Student: The target is a GIY-YIG domain-containing protein from Candidatus Thermoplasmatota: MVYNVYVIELDKEVLSSKKFREKNPHMDNRKACYYVGQTTHDPSTRFKQHKMGYKSNRFAKKYGLRLVPQIFTRFNPIAKRKQAEYIEWWIAEKLREKGHGVWSN

The starting nanobody, numbered sequentially, is: EVQLQASGGGFVQPGGSLRLSCAASGYTKLLYNMGWFRQAPGKEREFVSAITDFDEVTTYYADSVKGRFTISRDNSKNTVYLQMNSLRAEDTATYYCAPVLGLTGGRFGGLYAYWGQGTQVTVSS

Co-folded model of the target and the binder:
């Protein structure tokens, strides 16, 4: 019923991926890279799911280093799916605006 | 790709009215939470008004415009409007629209990369 957004910092080796670079043509290569997602689980649980390969995103699985609670905690919990989709998108776009590389679905 | 077009600005005398429009095309996530900002030359950008749809549709106004401006949305046209009444010289600025998210203290942050060229409002005798 409730949704959570979350942000995972990615190892900079993610920049070796052409698909990642294509989604981030204007990033500052010196800045951190992130995965942004939403889930009906706890963010800690969802991060572990990614690392174990359960319904995982390949970048979060291969390159995920840690959650970054300071970016996302204030938005949770979220009552409606469309609100969670908006916040997920908003966070991803704001990080890109600041020069970060970002993957989100 | 979402594109924003603010329009409806112009020259008007003090006490007059204008109606601004902000049309979005493409993916509709932007229609949920939109805001108006304004910037006069040499000044920092200022929040004007927002309309959000988290639990319910809610409207917000900067103190300087409360009672004079009304924000609304027409989902059938993918458009957000700002009705500006009782205009004053201090309302002179370029007005921009952007997707917003609420911040601490009742203020709003915007995705400023989206807002385009804006629309000029000039209030003068």
């Amino acid at each position: 019923m409730v949704y959570n957004v979350y942000v995972i910092e990615l190892d900079k080796e993610v920049l070796s991926s052409k698909k990642f670079r294509e989604k981030n043509p204007h990033m500052d290569n010196r800045k951190a890279c992130y995965y942004v997602g939403q889930t009906t689980h706890d963010p800690s649980t969802r991060f572990k799911q990614h690392k174990m390969g359960y319904k995982s995103n390949r970048f979060a699985k291969k390159y995920g280093l840690r959650l970054v609670p300071q970016i996302f905690t204030r938005f949770n919990p979220i009552a409606k799916r469309k609100q969670a989709e908006y916040i997920e998108w908003w966070i991803a776009e704001k990080l890109r605006e600041k020069g970060h590389g970002v993957w989100s679905n | 790709e979402v594109q924003l077009q603010a329009s409806g600005g112009g020259f008007v005398q003090p006490g007059g009215s204008l109606r601004l429009s902000c049309a979005a095309s493409g993916y509709t996530k932007l229609l949920y939470n939109m805001g108006w900002f304004r910037q006069a030359p040499g000044k920092e950008r200022e929040f004007v008004s927002a309309i959000t749809d988290f639990d319910e549709v809610t409207t917000y106004y900067a103190d300087s415009v409360k009672g004079r401006f009304t924000i609304s949305r027409d989902n059938s046209k993918n458009t957000v409007y700002l009705q500006m009444n009782s205009l004053r010289a201090e309302d002179t600025a370029t007005y921009y629209c952007a997707p917003v998210l609420g911040l601490t203290g009742g203020r709003f942050g915007g995705l400023y990369a989206y807002w385009g060229q804006g629309t000029q409002v000039t209030v003068s005798s």

All structures and binding outcomes here are computed, not measured.

Say whether N33A+F54Y+D55Y raises binding. In CDR1, N33 touches target Y86; in CDR2, F54 touches target Q83 and I87, and D55's backbone bonds to target K80.

Tutor: It doesn't; predicted binding is flat, so the starting nanobody remains the working design. A33 keeps the backbone hydrogen bond to target Y86, which needs no particular side chain. Y54 lies against target Q83 and Y86, and Y55 against target K80.

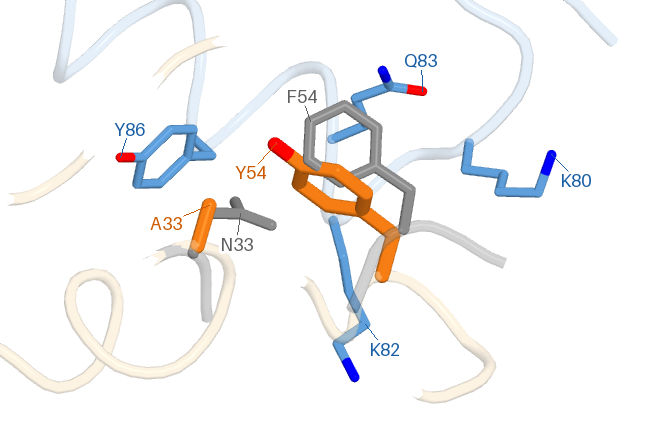
F54Y+N33A near target K80, K82, Q83 and Y86, with old side chains gray, new ones orange and target residues blue. In every panel, a dashed line is a polar contact in that particular model; the description keeps to bonds found in a majority of the models.

Student: Explain how P99Y+L101P changes binding. In CDR3, P99 rests on target W89, and L101 on target F75 and W90.

Tutor: It severely erodes predicted binding, and no reliable pose emerges. Removing one proline and adding another may reshape the loop.

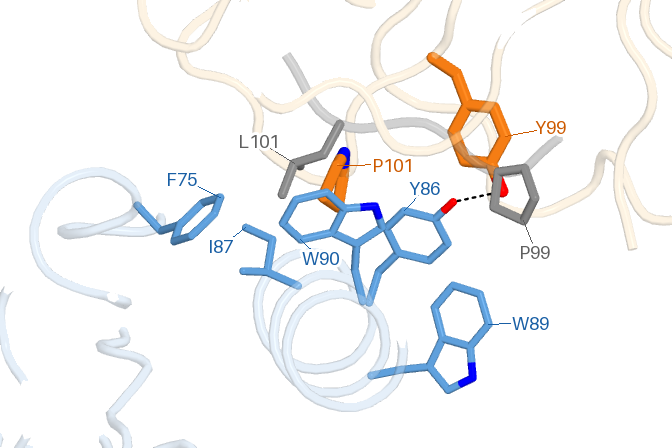
L101P+P99Y near target F75, W89 and W90.

Student: Can I order V100L+L111F without losing binding? In CDR3, V100's backbone bonds to target Y86, and L111 sits against target W89, W90, E93 and K94.

Tutor: No, binding likely drops steeply. The placement becomes uncertain, perhaps because larger side chains crowd the target's helical face.

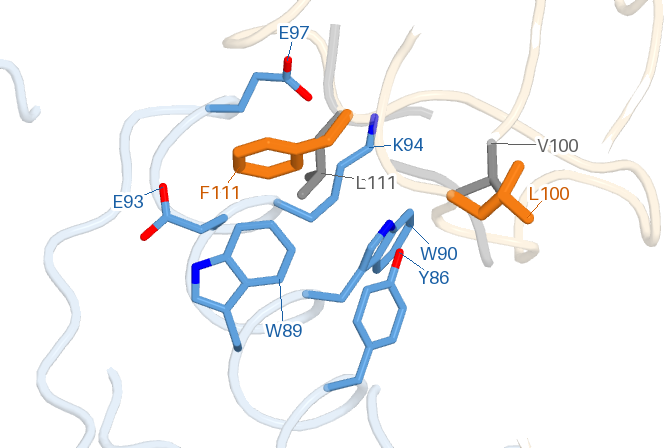
L111F+V100L near target Y86, W89, W90 and E93.

Student: Does L30Y+Y32G+Y114V raise binding? CDR1's L30 touches target W89, and Y32 touches target K82 and Y86. CDR3's Y114 meets target W89 and hydrogen-bonds to target E93.

Tutor: It doesn't; it lowers predicted binding. Y30 reaches target Y86 and W89, but G32 and V114 make no lasting contact. Losing those two tyrosines probably outweighs gaining one.

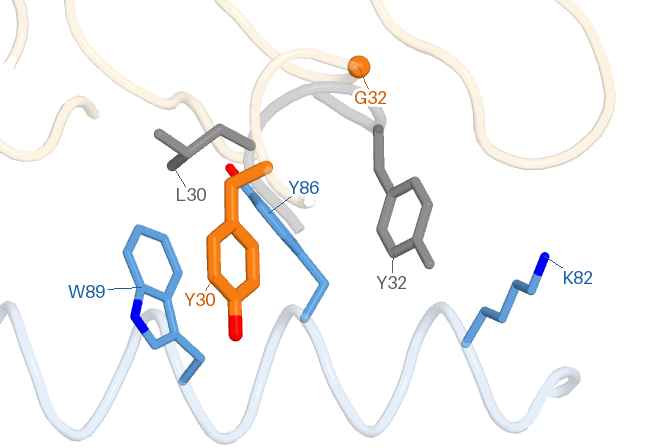
L30Y+Y32G near target K82, Y86 and W89.

Student: How does Y32R+N33A change binding? Y32 lies against target K82 and Y86, and N33 against target Y86.

Tutor: It boosts predicted binding and becomes the working design. A33 keeps its backbone bond, and binder F54 shifts from target I87 toward K82 and Y86. R32 touches target K82 despite their shared positive charge, so the contacts don't readily explain the gain.

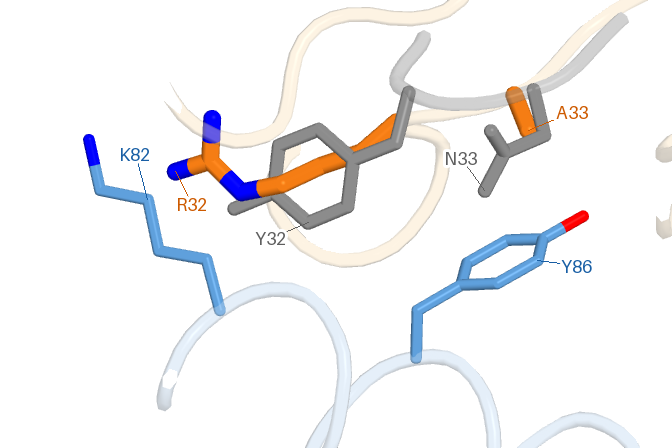
Y32R+N33A near target K82 and Y86.

Student: Is D55W+L101M+Y112R safe to order? D55 now forms a salt bridge with target K80, L101 touches target F75, Y86 and W90, and in CDR3, Y112's backbone bonds to target E97.

Tutor: No, binding likely drops. The nanobody docks differently, with W55 on a patch including target I71, F75 and I91, M101 on target Y86 and W89, and R112 free. The exposed tryptophan may favor a competing hydrophobic site.

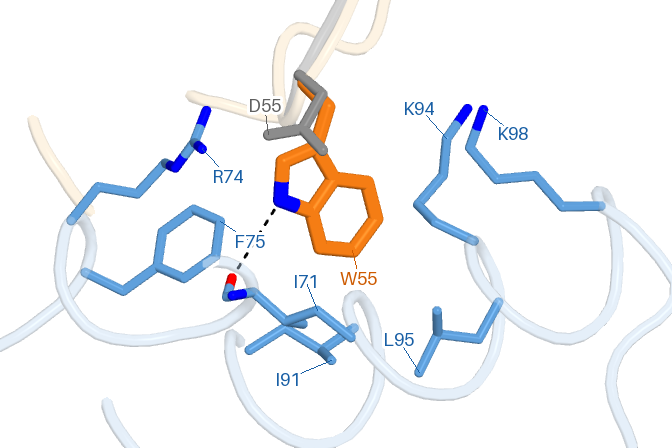
D55W near target I71, F75, I91 and L95.

Student: Say whether F54L+Y114P raises binding. F54 covers target K82, Q83 and Y86, and Y114 meets target W89 and E93.

Tutor: It doesn't; predicted binding falls sharply, with no dependable pose. Both rings go, and proline cannot supply tyrosine's hydrogen bond, so either swap could be responsible.

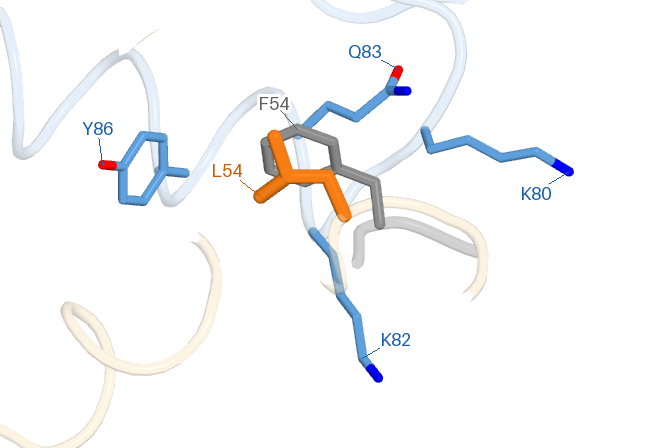
F54L near target K82, Q83 and Y86.

Student: What does R32D+P99W do to binding? R32 adjoins target K82, and P99 rests on target W89.

Tutor: It badly erodes predicted binding, leaving the pose unresolved. Aspartate should suit a nearby lysine, but any benefit may be swamped by a bulky ring replacing proline, as with P99Y.

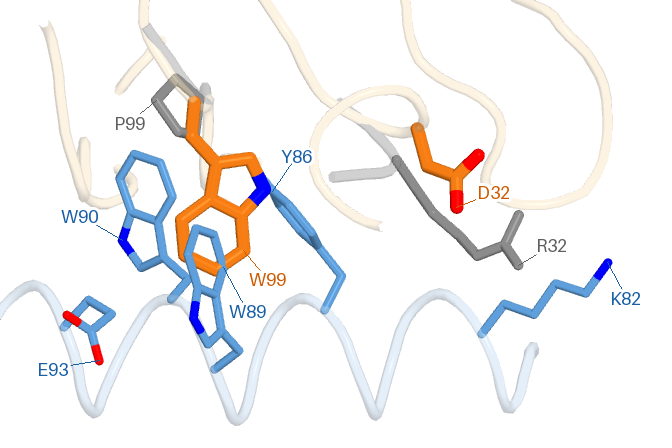
P99W+R32D near target K82, Y86 and W89.

Student: Can I order D55N+V100W without losing binding? D55 pairs with target K80, and V100's backbone bonds to target Y86.

Tutor: No, expect a large loss. No convincing complex forms. Asparagine lacks the charge for a salt bridge, and tryptophan may not fit where valine does.

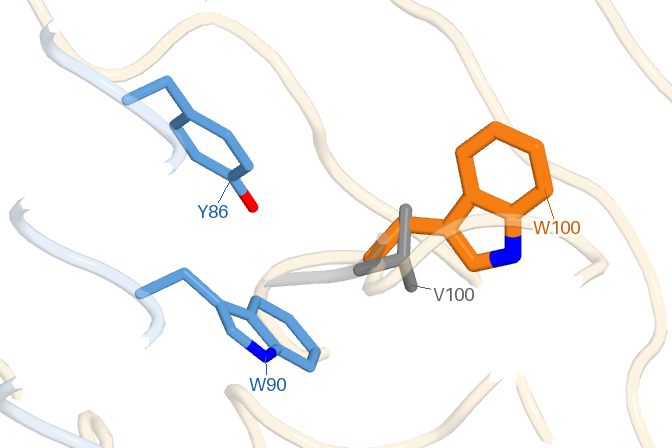
V100W near target Y86 and W90.

Student: Does G110R+Y112W+Y114E raise binding? In CDR3, the backbones of G110 and Y112 bond to target K94 and E97, respectively, and Y114 bonds to target E93.

Tutor: It doesn't; it greatly lowers predicted binding. The pose shifts, R110 and E114 lose contact, and W112 only grazes target W90 and K94. Repulsion may contribute, since the swaps put arginine by target K94 and glutamate by target E93.

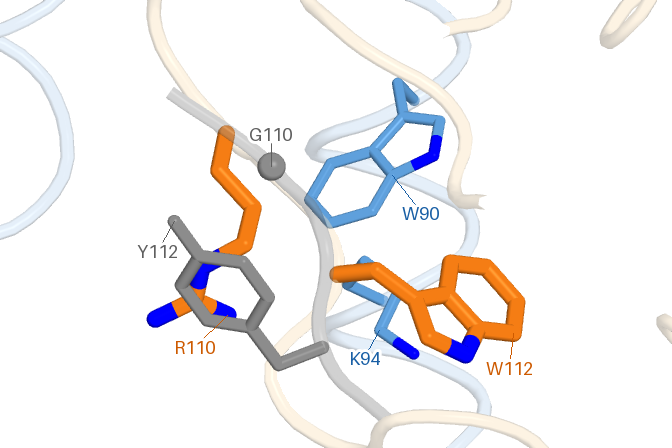
Y112W+G110R near target W90 and K94.

Student: Explain how L31F+Y114H changes binding. CDR1's L31 just brushes target W89, while Y114 engages target W89 and E93.

Tutor: It erodes predicted binding. Neither new ring holds a contact, and the nanobody shifts, losing A33's bond to target Y86. Histidine may be too short to stand in for tyrosine.

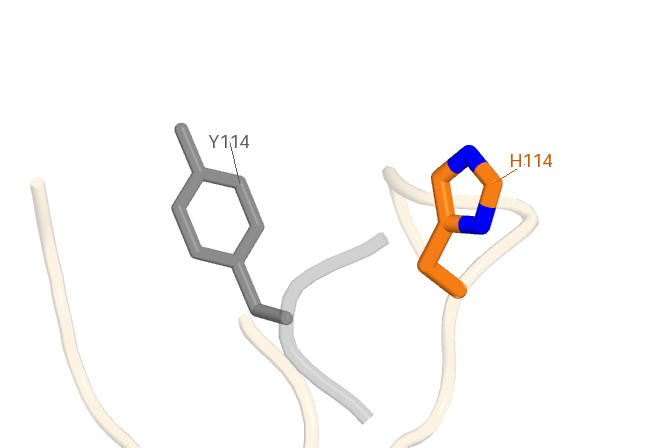
Y114H, with no target residue close enough to draw.

Student: Could I order L30F+G109E+A113S without losing binding? L30 touches target W89. In CDR3, G109 skims target W90, and A113's backbone bonds to target E97.

Tutor: Yes, binding should improve, and this becomes the working design. F30 spans target E85 and W89, E109 lies on target W90 and forms a salt bridge with target K94, and S113 keeps the backbone bond. Broader packing and the new charge pair plausibly outweigh D55's lost bridge to target K80, though no swap is isolated.

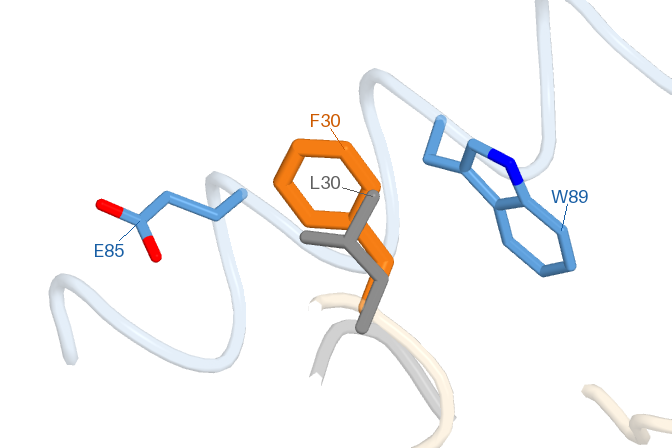
L30F near target E85 and W89.

Student: Say whether F54L+L111Y+S113R raises binding. F54 contacts target K80, K82, Q83 and Y86; L111 contacts target W89, W90, E93 and K94; S113 bonds to target E97.

Tutor: It doesn't; it lowers predicted binding. L54 keeps only target Q83 and Y86, Y111 trades target W89 for E97, and R113 makes only glancing contacts. Losing the backbone bonds from positions 112 and 113 to target E97 may outweigh new salt bridges elsewhere.

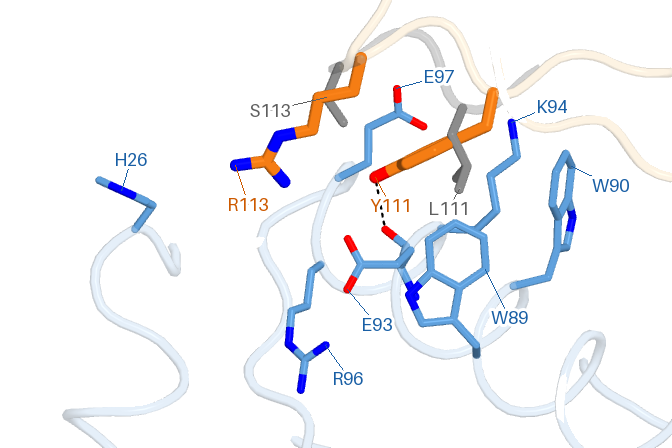
L111Y+S113R near target W89, W90, E93 and E97.

Student: How does A33V+G110S change binding? A33's backbone bonds to target Y86, and G110's to target K94.

Tutor: It strongly erodes predicted binding. V33 still touches target Y86, but both hydrogen bonds disappear. Valine's branching may displace the backbone, and position 110 may need glycine's flexibility.

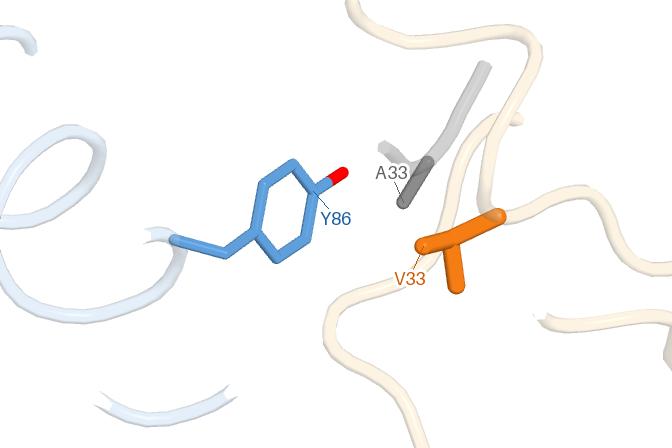
A33V near target Y86.

Student: Is R32Q+E109P safe to order? R32 touches target K82, while E109 lies on target W90 and pairs with target K94.

Tutor: No, binding likely plunges. Q32 moves onto target Y86, and P109 loses contact. Any relief of repulsion at 32 seems too small to offset a lost salt bridge and a stiffer loop.

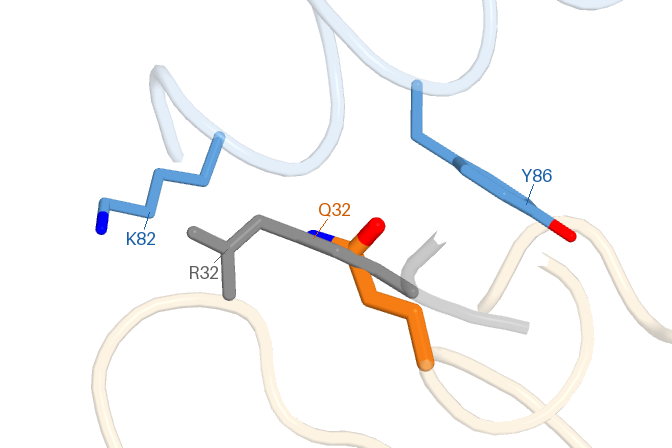
R32Q near target K82 and Y86.

Student: Does F54I+V100I raise binding? F54 covers target K82, Q83 and Y86 with a backbone bond to target K80, and V100's backbone bonds to target Y86.

Tutor: It doesn't; predicted binding is far lower. I54 keeps the packing but loses its backbone bond, while I100 keeps its own. Such modest contact changes don't explain so large a drop.

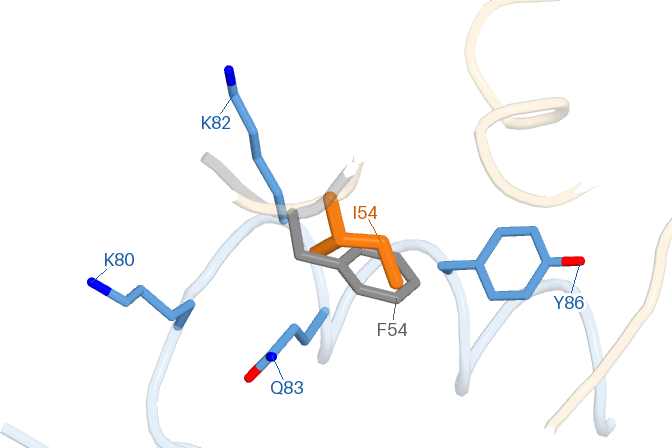
F54I near target K80, K82, Q83 and Y86.

Student: Explain how F54I+Y112F+S113E changes binding. F54 has those same contacts, and the backbones of Y112 and S113 bond to target E97.

Tutor: It deeply erodes predicted binding, and no pose is trustworthy. E113 could repel target E97, although the candidate also loses the ring at 54.

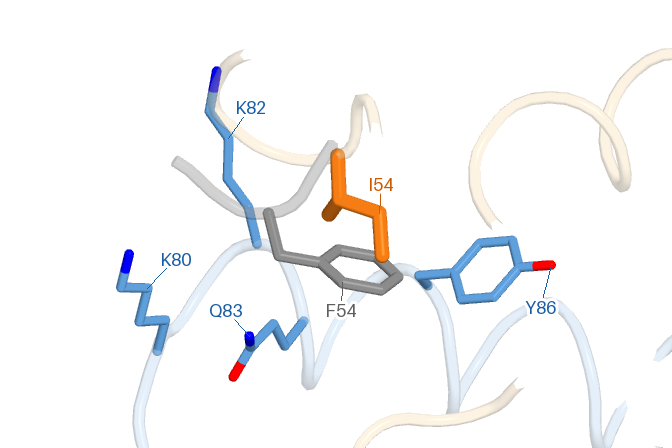
F54I beside target K82, Q83 and Y86.

Student: Can I order L101V+Y112S without losing binding? L101 touches target F75 and W90, and Y112 bonds to target E97 through its backbone.

Tutor: Yes, binding should improve, so both swaps are kept. V101 preserves the hydrophobic contacts, S112 adds a side-chain hydrogen bond to target E97, and P99's backbone gains one to target W90. Smaller side chains may let the loop settle closer.

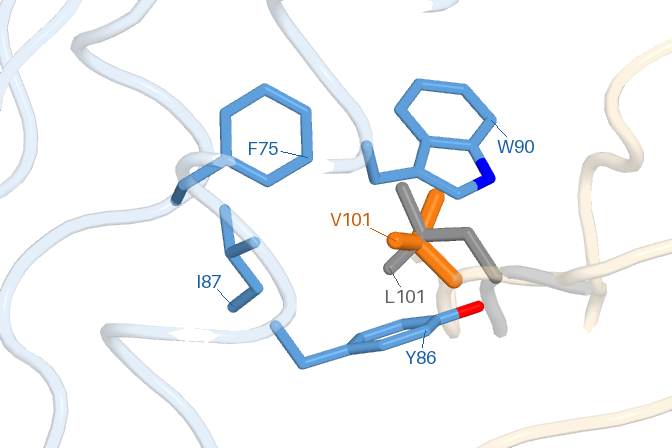
L101V near target F75 and W90.

Student: Which design is best overall?

Tutor: This one, carrying L30F+Y32R+N33A+L101V+G109E+Y112S+A113S. It has a confident modelled interface and far better predicted binding than the start: EVQLQASGGGFVQPGGSLRLSCAASGYTKFLRAMGWFRQAPGKEREFVSAITDFDEVTTYYADSVKGRFTISRDNSKNTVYLQMNSLRAEDTATYYCAPVVGLTGGRFEGLSSYWGQGTQVTVSS

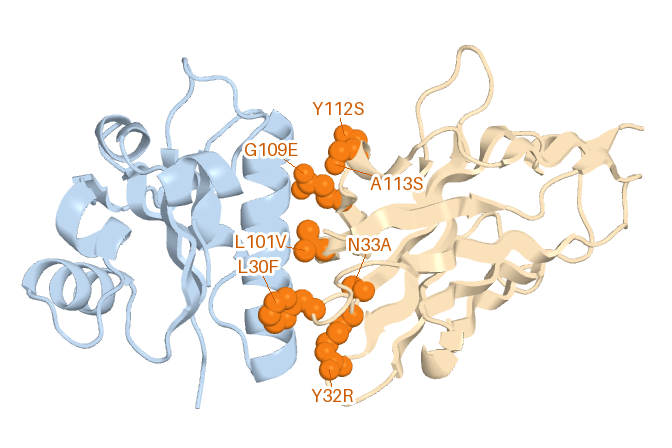
The final complex, with the target pale blue, the binder pale orange and side chains that differ from the start as orange spheres.

Student: What does this target want from a binder?

Tutor: The predictions favor close packing on its helical aromatic residues, edged by polar bonds. Binder F30, P99 and L111 cover target W89, while V101 and L111 meet target W90. Compact A33 and V100 offer backbone bonds to target Y86, and position 54 seems to prefer an aromatic ring beside target Q83 and Y86.

At the edge, the models favor an acid at binder 109 for target R74 and K94, glycine at 110, serines at 112 and 113 for target E97, and tyrosine at 114 for target E93. Binder R32 stays, though its role is unexplained.

They disfavor extra bulk at binder 99, 100 and 111, new prolines in CDR3, replacing G110 or Y114, and acids facing target E93 or E97. Since swaps always come in groups, each preference is an inference.